Interviewer: The target is an Asp23/Gls24 family envelope stress response protein from Arthrobacter, possibly a single domain of it: MSTLPCGRTRDDVLQNLDGPPDAHEIQCPWCHAERARQKDLDSGLATLLRTEEENQGNDDGAIAAVMRAVRENLRPLRSTRAIAAGGGEPVKVTSLDLADAVRNVFGGIGRIQVNYVDVRPEDSDSPHVRWRAECAVSVAPDSDLTEVESTVVSKVSEGVRAVVVAEHLVVDVTLEDVHGETLRHAVRDS

The starting design is a 63-residue minibinder: SDKFVEKIIKQFKKILKSYTKEEKKDALDSFESSVSRLDSKSSSRMREILLRRIEILKKELNR

Structure prediction before any mutation:
């Protein structure tokens, strides 16, 4: 059962989704974000079914693209104990905090678009110091794939380490074309 | 159509592959809830088929 940092569960949010947010949800950024994620999931499914009606189910590429958006909105909410960058007492960190930090590092790079980021612990210890990041990016035509791969690994590492201590970080990087086809997949220690 | 639904379920199973049992349950509940909210007469059959397939997945998870 997924519990938001505010103590509400995902089920609590789902039960309120058909109506306006309640007094807590109005002022809670965690509940607000979860409501938005669920509505984005609804929109993605509606688009998927409209695509089937228009194409009679013959467009596997469109199905895959919409299901990738669905994947983003079905991502588990993970809250784990970590050591904040700079050290000190363990803190609670969410997978969303880590993904946002990574996306922020990519904000000034115009030739790389981040399609998917997920950062999770890779050890059973608490607080966690070993991490795995999964990252998929779209690259511009004519891109040097080796250079892009190195840049993605470096930027993912920078983003994660801006938030938490990572004694070990594995970066699972996928480079995609504009149509979503995989051009390169690599797993790197960083 | 049944073939379209099978493509969706196949992709959904790929998404869940790396999830824990608890995470799979939460994702299935969210997906089921979202499918239940589909509000188009043209998609009512598709909704029924999807909900039945989701229920099968939930039963498989509990074994």
């Amino acid at each position: 059962m997924s519990t938001l940092p505010c103590g509400r569960t995902r089920d609590d949010v789902l039960q309120n989704l058909d109506g306006p947010p309640d007094a807590h949800e109005i002022q809670c950024p965690w509940c607000h974000a979860e409501r938005a994620r669920q509505k984005d999931l609804d929109s993605g499914l509606a688009t998927l079914l409209r695509t089937e009606e228009e194409n009679q189910g013959n467009d596997d590429g469109a199905i895959a693209a919409v299901m990738r958006a669905v994947r983003e909105n079905l991502r588990p909410l993970r809250s784990t104990r970590a050591i904040a960058a700079g050290g000190g007492e363990p803190v609670k960190v969410t997978s969303l905090d880590l993904a946002d930090a990574v996306r922020n590092v990519f904000g000034g790079i115009g030739r790389i678009q981040v399609n998917y980021v997920d950062v999770r612990p890779e050890d059973s210890d608490s607080p966690h110091v070993r991490w795995r990041a999964e990252c998929a990016v779209s690259v511009a035509p004519d891109s040097d794939l080796t250079e892009v791969e190195s840049t993605v690994v470096s930027k993912v590492s920078e983003g994660v380490r801006a938030v938490v201590v990572a004694e070990h970080l594995v970066v699972d990087v996928t480079l995609e074309d504009v149509h979503g086809e995989t051009l390169r997949h690599a797993v790197r220690d960083s | 159509s049944d073939k379209f639904v099978e493509k969706i379920i196949k992709q959904f199973k790929k998404i869940l592959k790396s999830y824990t049992k608890e995470e799979k349950k939460d994702a299935l509940d969210s997906f089921e809830s979202s499918v239940s909210r589909l509000d188009s007469k043209s998609s009512s059959r598709m909704r029924e088929i999807l909900l039945r397939r989701i229920e099968i997945l939930k039963k498989e998870l509990n074994r």

How does it sit?

Designer: Every structure and outcome here is a computational estimate, with nothing measured. The binder's first helix lays F4, I8, F12 and I15 along target L48, I63, M67, R71 and L74. Its second helix and the following loop cover target L41, L45 and L49. Around this greasy core, binder K7 and R37 form salt bridges with target D60 and D42.

Interviewer: What happens with F4L, I8M and F31L?

Designer: Binder F4 rests against target L48, E52, G57 and I63, I8 against L48 and M67, and F31 against L45. Predicted affinity falls sharply. No reliable placement emerges, perhaps because so much of the core is reshaped at once. The starting design stays.

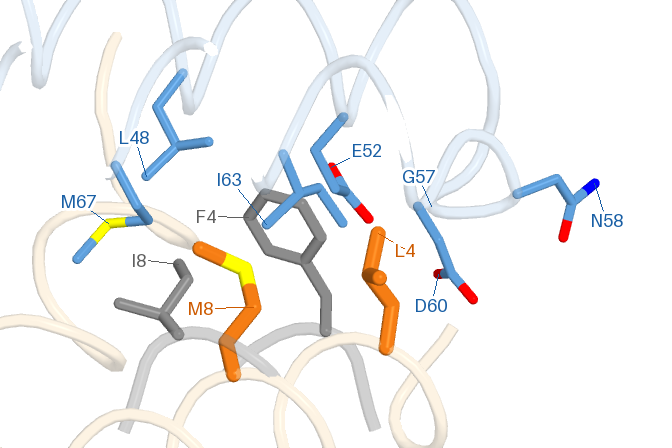
F4L and I8M overlaid on the earlier pose near target L48, I63 and M67, with old side chains gray, new ones orange and target residues blue. The close-ups each come from a single predicted structure, whose polar contacts are dashed; only those that persist from model to model count as bonds in the text.

Interviewer: And F4L with L38F and M46R?

Designer: Besides F4's patch, these involve binder L38, on target L45 and L49, and M46, on target L49 and E52. The design comes out ahead in the prediction and becomes the best design so far. In an adjusted pose, L4 meets target L48, D59 and I63, F38 spreads over target D42, L45, A46 and L49, and R46 hydrogen-bonds to the target's L48 backbone. The broader ring and new bond may both help, though credit is shared. Leucine at binder position 4 is evidently acceptable in this company.

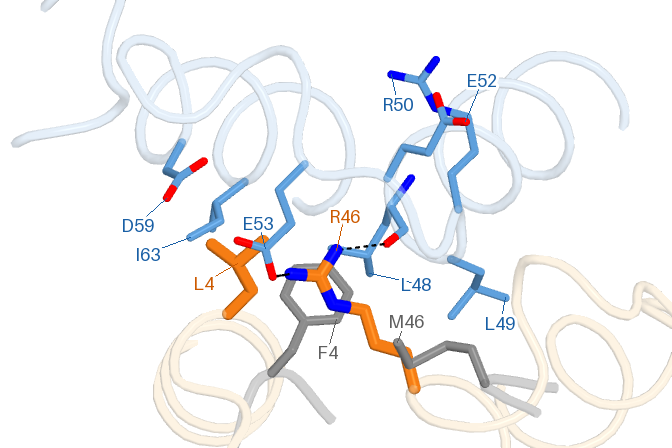
F4L and M46R near target L48, L49, E52, D59 and I63.

Interviewer: What about adding Q11A, E23Q and S43Q?

Designer: Binder Q11 lies on target M67, E23 meets target P76 and pairs with R78, and S43 grazes target L49. Predicted affinity rises, so these substitutions carry forward into the best design so far. A11 still touches target M67, while Q23 and Q43 make only glancing contacts. The binder resettles, its K7 gaining a salt bridge to target D59 and its K14 one to target E181. Those may outweigh the lost R78 pairing.

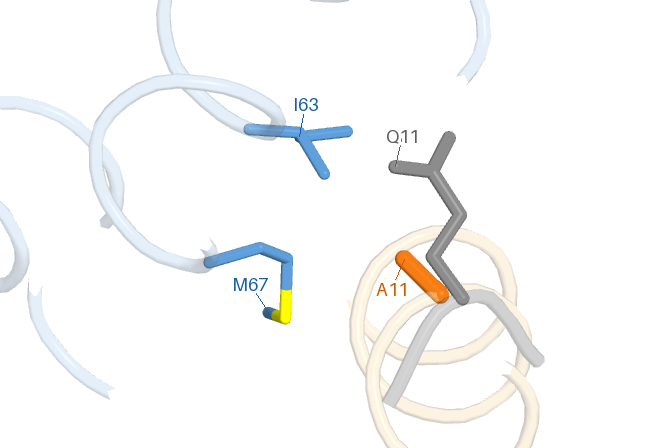
Q11A near target I63 and M67, with the old binder overlaid on the new pose.

Interviewer: How do F12Y, R37K and S40W fare on that background?

Designer: Binder F12 covers target M67 and V70, R37 leans on target L17 and pairs with D42, and S40 skims target R50. The predicted effect is strongly negative, with no dependable pose, so they are dropped. A hydroxyl in the greasy core could be costly, as could lysine's shorter reach or tryptophan's bulk.

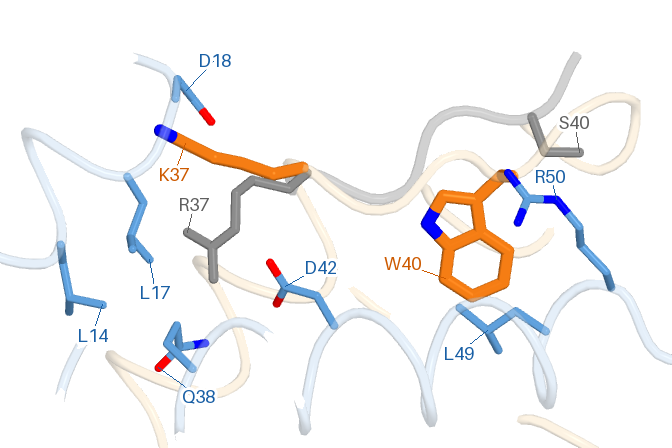
R37K and S40W overlaid on the earlier pose near target L17, D42 and R50.

Interviewer: Suppose it's F12L, D39N and I56E?

Designer: Binder F12 sits on target M67 and V70, D39's backbone bonds to target R50, and I56 has no lasting target contact. This underperforms badly in silico and is set aside. L12 only brushes its patch, N39 and E56 hold nothing steadily, and the salt bridges to target D59 and E181 disappear. Leucine may fill the space less well than phenylalanine.

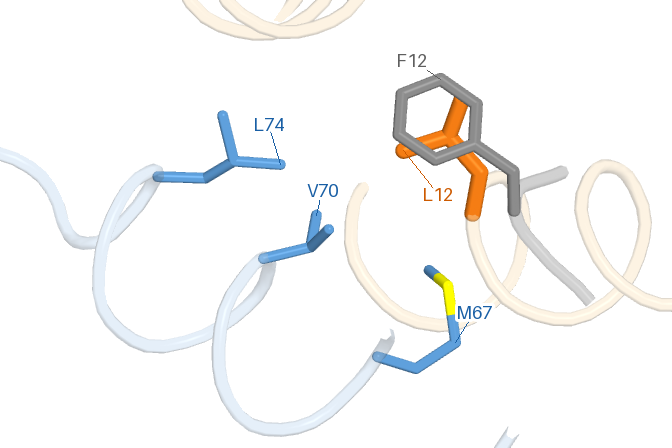
F12L beside target M67, V70 and L74.

Interviewer: Where do Q23L, D26S and A27G lead?

Designer: Binder Q23 and A27 touch target L74, the former faintly, and D26 skims target M1, S2, R10 and L74. The design comes out far behind in the prediction and is discarded. Its placement is uncertain, but glycine removes a methyl group and could loosen the helix.

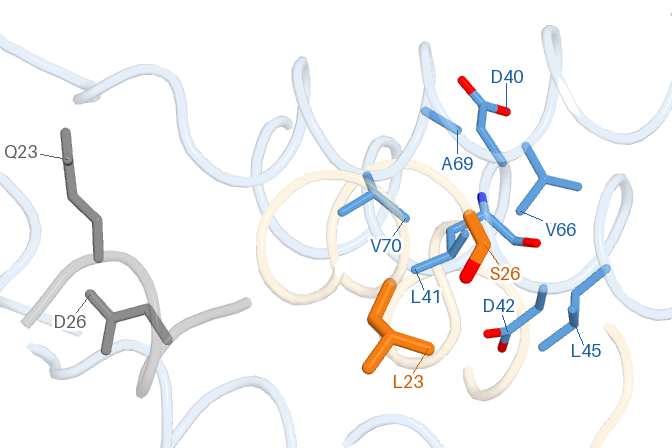
D26S and Q23L overlaid on the earlier pose, with target L41, L45, V66 and V70 drawn.

Interviewer: What do Y19R, A27S and S40A do?

Designer: Binder Y19 and A27 both rest on target L74, while S40 hardly reaches target R50. The set is predicted to be very harmful and isn't kept. No trustworthy complex appears, possibly because more polar neighbours suit that leucine poorly.

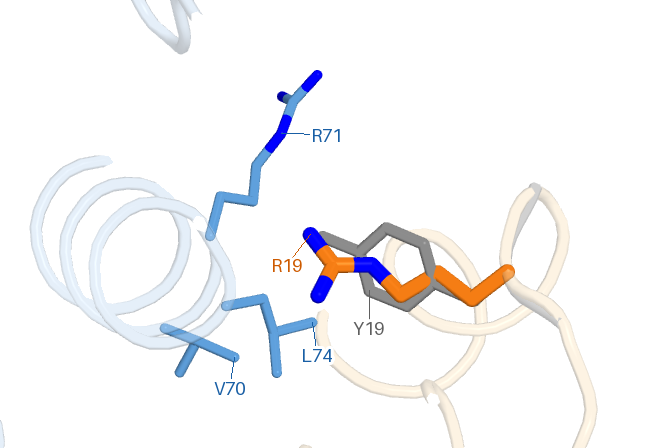
Y19R overlaid on the earlier pose near target V70, R71 and L74.

Interviewer: And L4M, K7T and F38L?

Designer: Binder L4 touches target L48 and D59, K7 bridges to target D59 and D60 while lying on I63, and F38 now covers target A46, L49 and R50. Predicted affinity falls steeply, leaving the best design so far unchanged. The binder moves, and M4 meets target L48 and E52. T7 keeps target I63 but cannot form salt bridges, and L38 loses target R50. Both losses plausibly contribute.

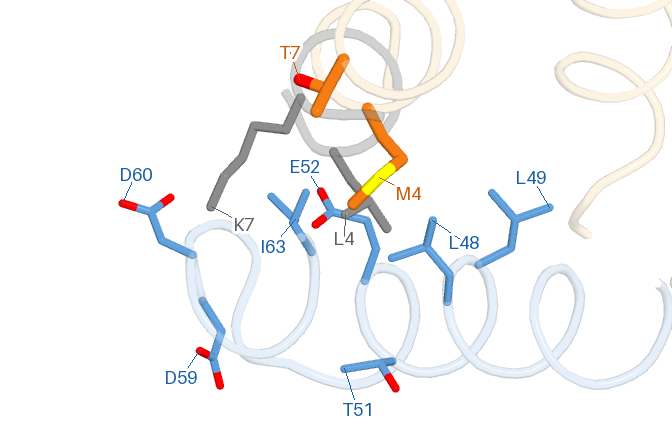
L4M and K7T near target L48, E52, D59, D60 and I63.

Interviewer: What comes of I8V, K14E and R46Y?

Designer: Binder I8 contacts target L48, K14 pairs with target E181, and R46 lies on target L49, bonding to the L49 and T51 backbone. The design underperforms heavily in silico and is dropped. V8 and Y46 keep their leucine contacts, but the backbone bonds vanish and E14 finds no partner. The likely cost is polar, since glutamate would repel target E181 and tyrosine lacks arginine's array of hydrogen-bond donors.

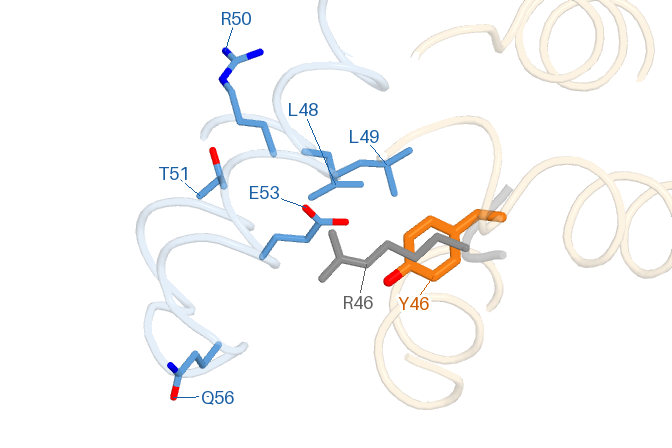
R46Y beside target L49, R50 and T51.

Interviewer: How about K7M, Q23G and R37D?

Designer: Binder K7 pairs with target D59 and D60, R37 pairs with target D42, and Q23 grazes target L74. The prediction puts this far behind, without a credible pose, so it goes no further. Removing one positive charge and reversing another probably suits those aspartates badly.

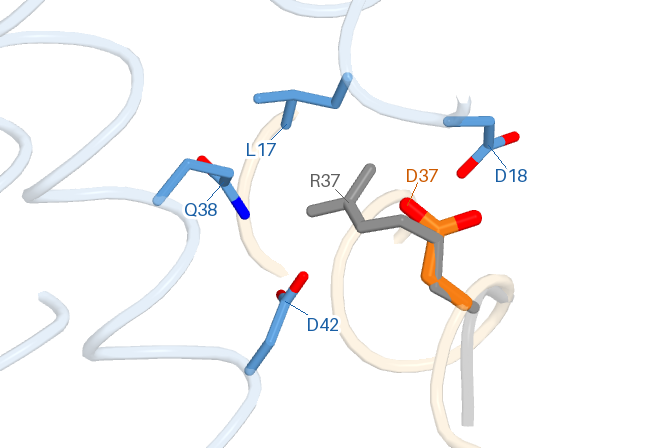
R37D overlaid on the earlier pose near target L17, D18 and D42.

Interviewer: What is the effect of S1L, K7I and D39E?

Designer: Binder S1 hydrogen-bonds to target Q56, K7 holds target D59 and D60, and D39's backbone engages target R50. The predicted effect is severely negative, and none is retained. The arrangement is unresolved, but every replacement of K7 has removed its charge and accompanied a large drop, suggesting that the charge matters.

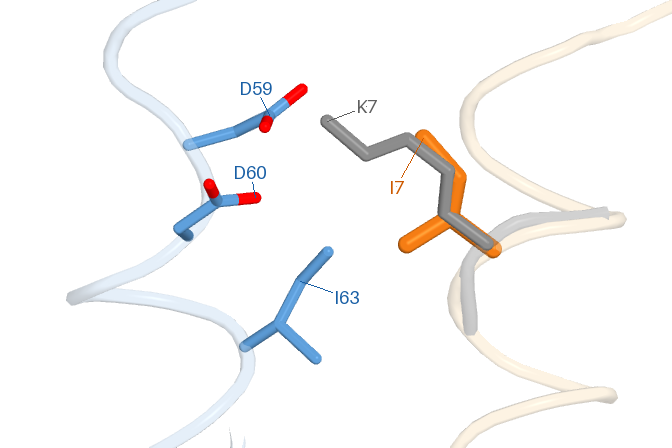
K7I overlaid on the earlier pose near target D59, D60 and I63.

Interviewer: And with Y19N, S30I and L50V?

Designer: Binder Y19 lies against target L74, S30 hydrogen-bonds to target R10 and Q38, and L50 touches target L49. Predicted affinity falls a long way, so these are left out. The binder docks differently, and none of the new residues keeps a stable contact. Isoleucine cannot make serine's bonds, and the smaller side chains may fall short of the leucines.

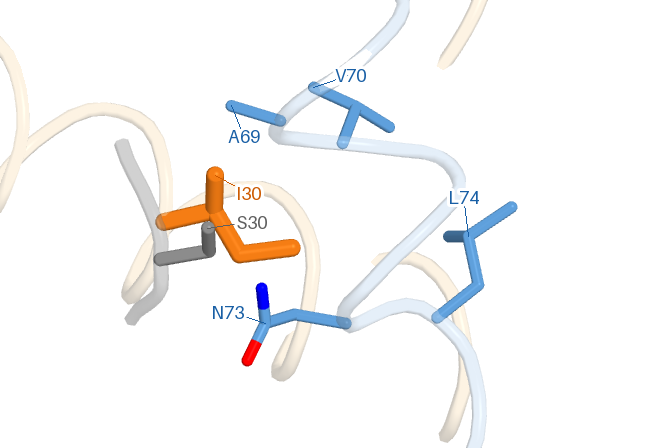
S30I near target V70, N73 and L74, with the old binder overlaid on the new pose.

Interviewer: How does a design with L4V, E22Q and V35F do?

Designer: Binder L4 meets target L48 and D59, V35 meets target L45, and E22 has no regular partner. It underperforms by a wide margin in silico and is passed over. Without a firm pose I can only guess that phenylalanine crowds valine's space, or that V4 is too short.

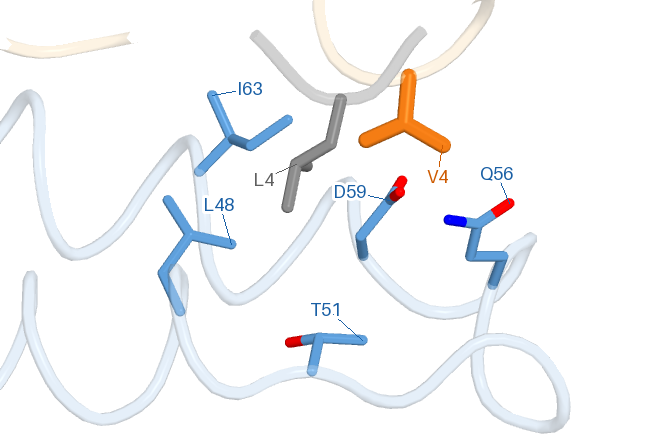
L4V overlaid on the earlier pose near target L48, D59 and I63.

Interviewer: What about L4T, A11L and R46H?

Designer: Binder L4 rests on target L48 and D59, A11 on target M67, and R46 bonds to the target's L49 and T51 backbone. These are predicted to be highly harmful and are abandoned. The docking is uncertain, though threonine offers less greasy surface and histidine may not span arginine's distance.

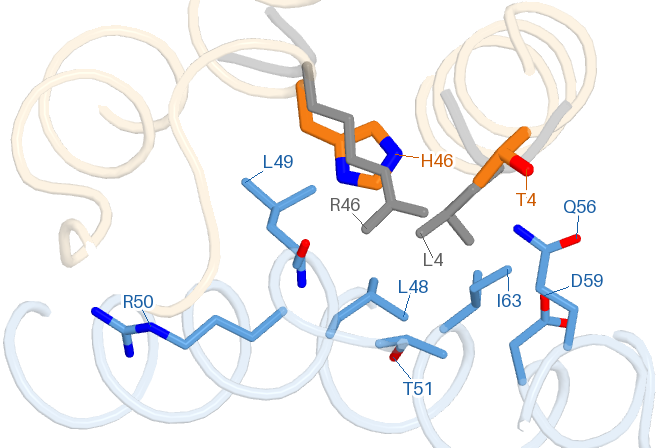
R46H and L4T overlaid on the earlier pose near target L48, L49, T51 and D59.

Interviewer: Take L4I, F31H and S34A. What happens?

Designer: Alongside L4 on target L48, binder F31 covers target L45 and V70, and S34 touches target L41 and bonds to D42. The design lands far behind in the prediction, with no convincing placement, and isn't adopted. Histidine brings polarity to a greasy patch and alanine removes a hydroxyl, so either could be responsible.

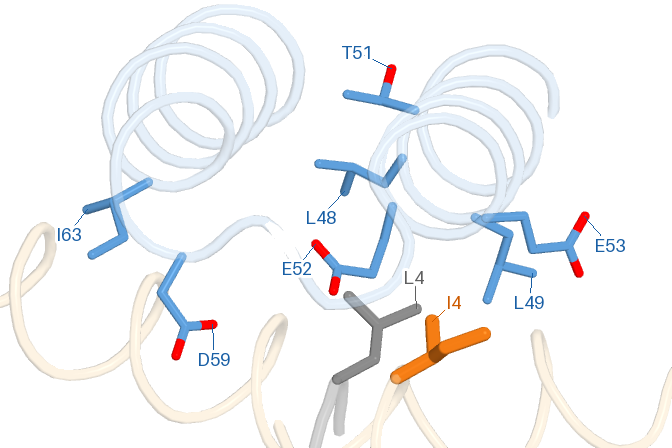
L4I near target L48, D59 and I63.

Interviewer: And Y19F, D26E and S33L?

Designer: Binder Y19 sits on target L74, D26 brushes target M1, S2, R10 and L74, and S33 brushes target L14. Predicted affinity falls greatly, and the best design so far stands. No pose is reliable, and the old contacts don't explain so large a loss from fairly mild substitutions.

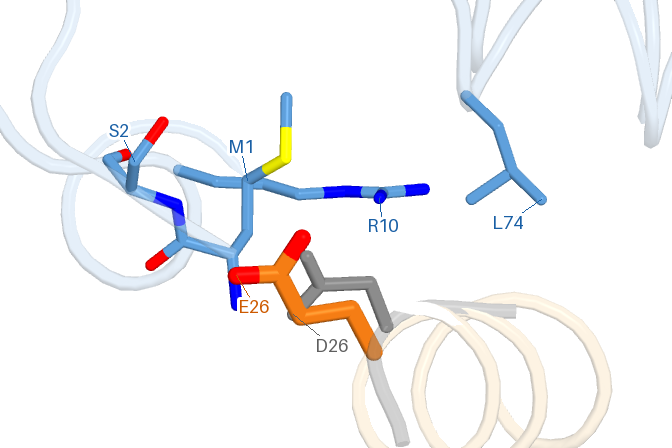
D26E overlaid on the earlier pose near target M1, S2, R10 and L74.

Interviewer: What follows from I8F, F12V and S34L?

Designer: Binder I8 touches target L48, F12 covers target M67 and V70, and S34 meets target L41 and bonds to D42. The predicted effect is heavily negative, so the set is dropped. In an altered pose, F8 reaches target L48, M67 and V70, while V12 scarcely meets M67. L34 lies on target L14 and L41 but loses the hydrogen bond. The added greasy contacts apparently don't compensate.

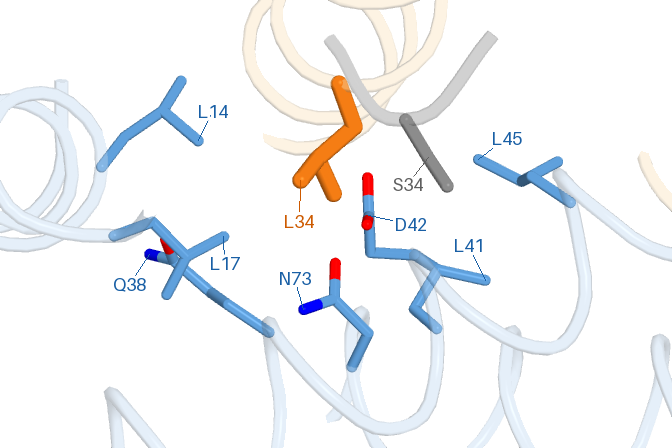
S34L among target L14, L41, D42 and L45.

Interviewer: How do I15E, A27Q and Q43M turn out?

Designer: Binder I15 lies across target M67, V70 and R71, A27 touches target L74, and Q43 skims target L49, R50 and T51. This comes out far behind in the prediction and isn't kept. No secure pose forms, perhaps because charged and polar groups now face a largely nonpolar surface.

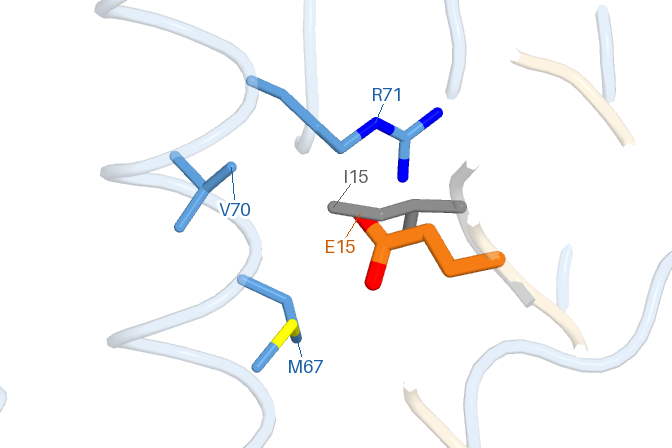
I15E overlaid on the earlier pose near target M67, V70 and R71.

Interviewer: Which design is best overall?

Designer: The one carrying F4L, Q11A, E23Q, L38F, S43Q and M46R. It far outperforms the start in silico, with a confidently modelled interface. Its sequence is: SDKLVEKIIKAFKKILKSYTKEQKKDALDSFESSVSRFDSKSQSRRREILLRRIEILKKELNR

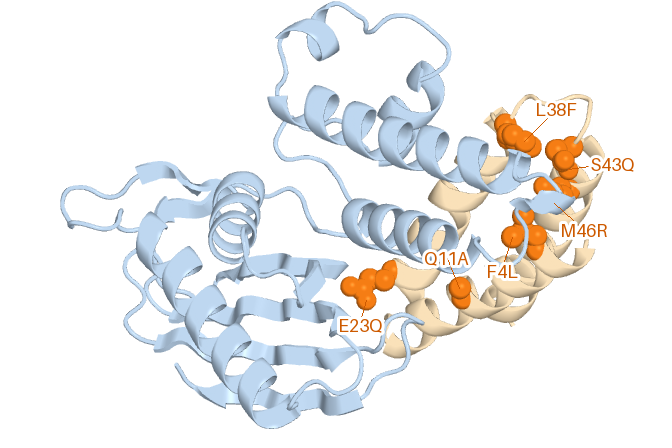
The whole final complex, with the target pale blue, the binder pale orange and side chains that differ from the start as orange spheres.

Interviewer: So what does this target want from a binder?

Designer: The predictions favor a fitted nonpolar core, though substitutions come in groups and individual roles are inferred. Binder L4 and I8 cover target L48, and A11, F12 and I15 cover target M67. Phenylalanines at binder positions 12, 31 and 38 supply broad surfaces for target V70, L45 and L49, with V35 also on target L45. Binder Y19 and A27 flank target L74.

Around that core, they favor positive side chains at binder positions 7, 14 and 37, facing target D59 and D60, E181, and D42 respectively. Arginine at binder position 46 reaches the target backbone, and serines at 30 and 34 provide compact hydrogen bonds. They disfavor designs that remove or reverse those charges, shrink the phenylalanines, or put polar groups into the greasy core.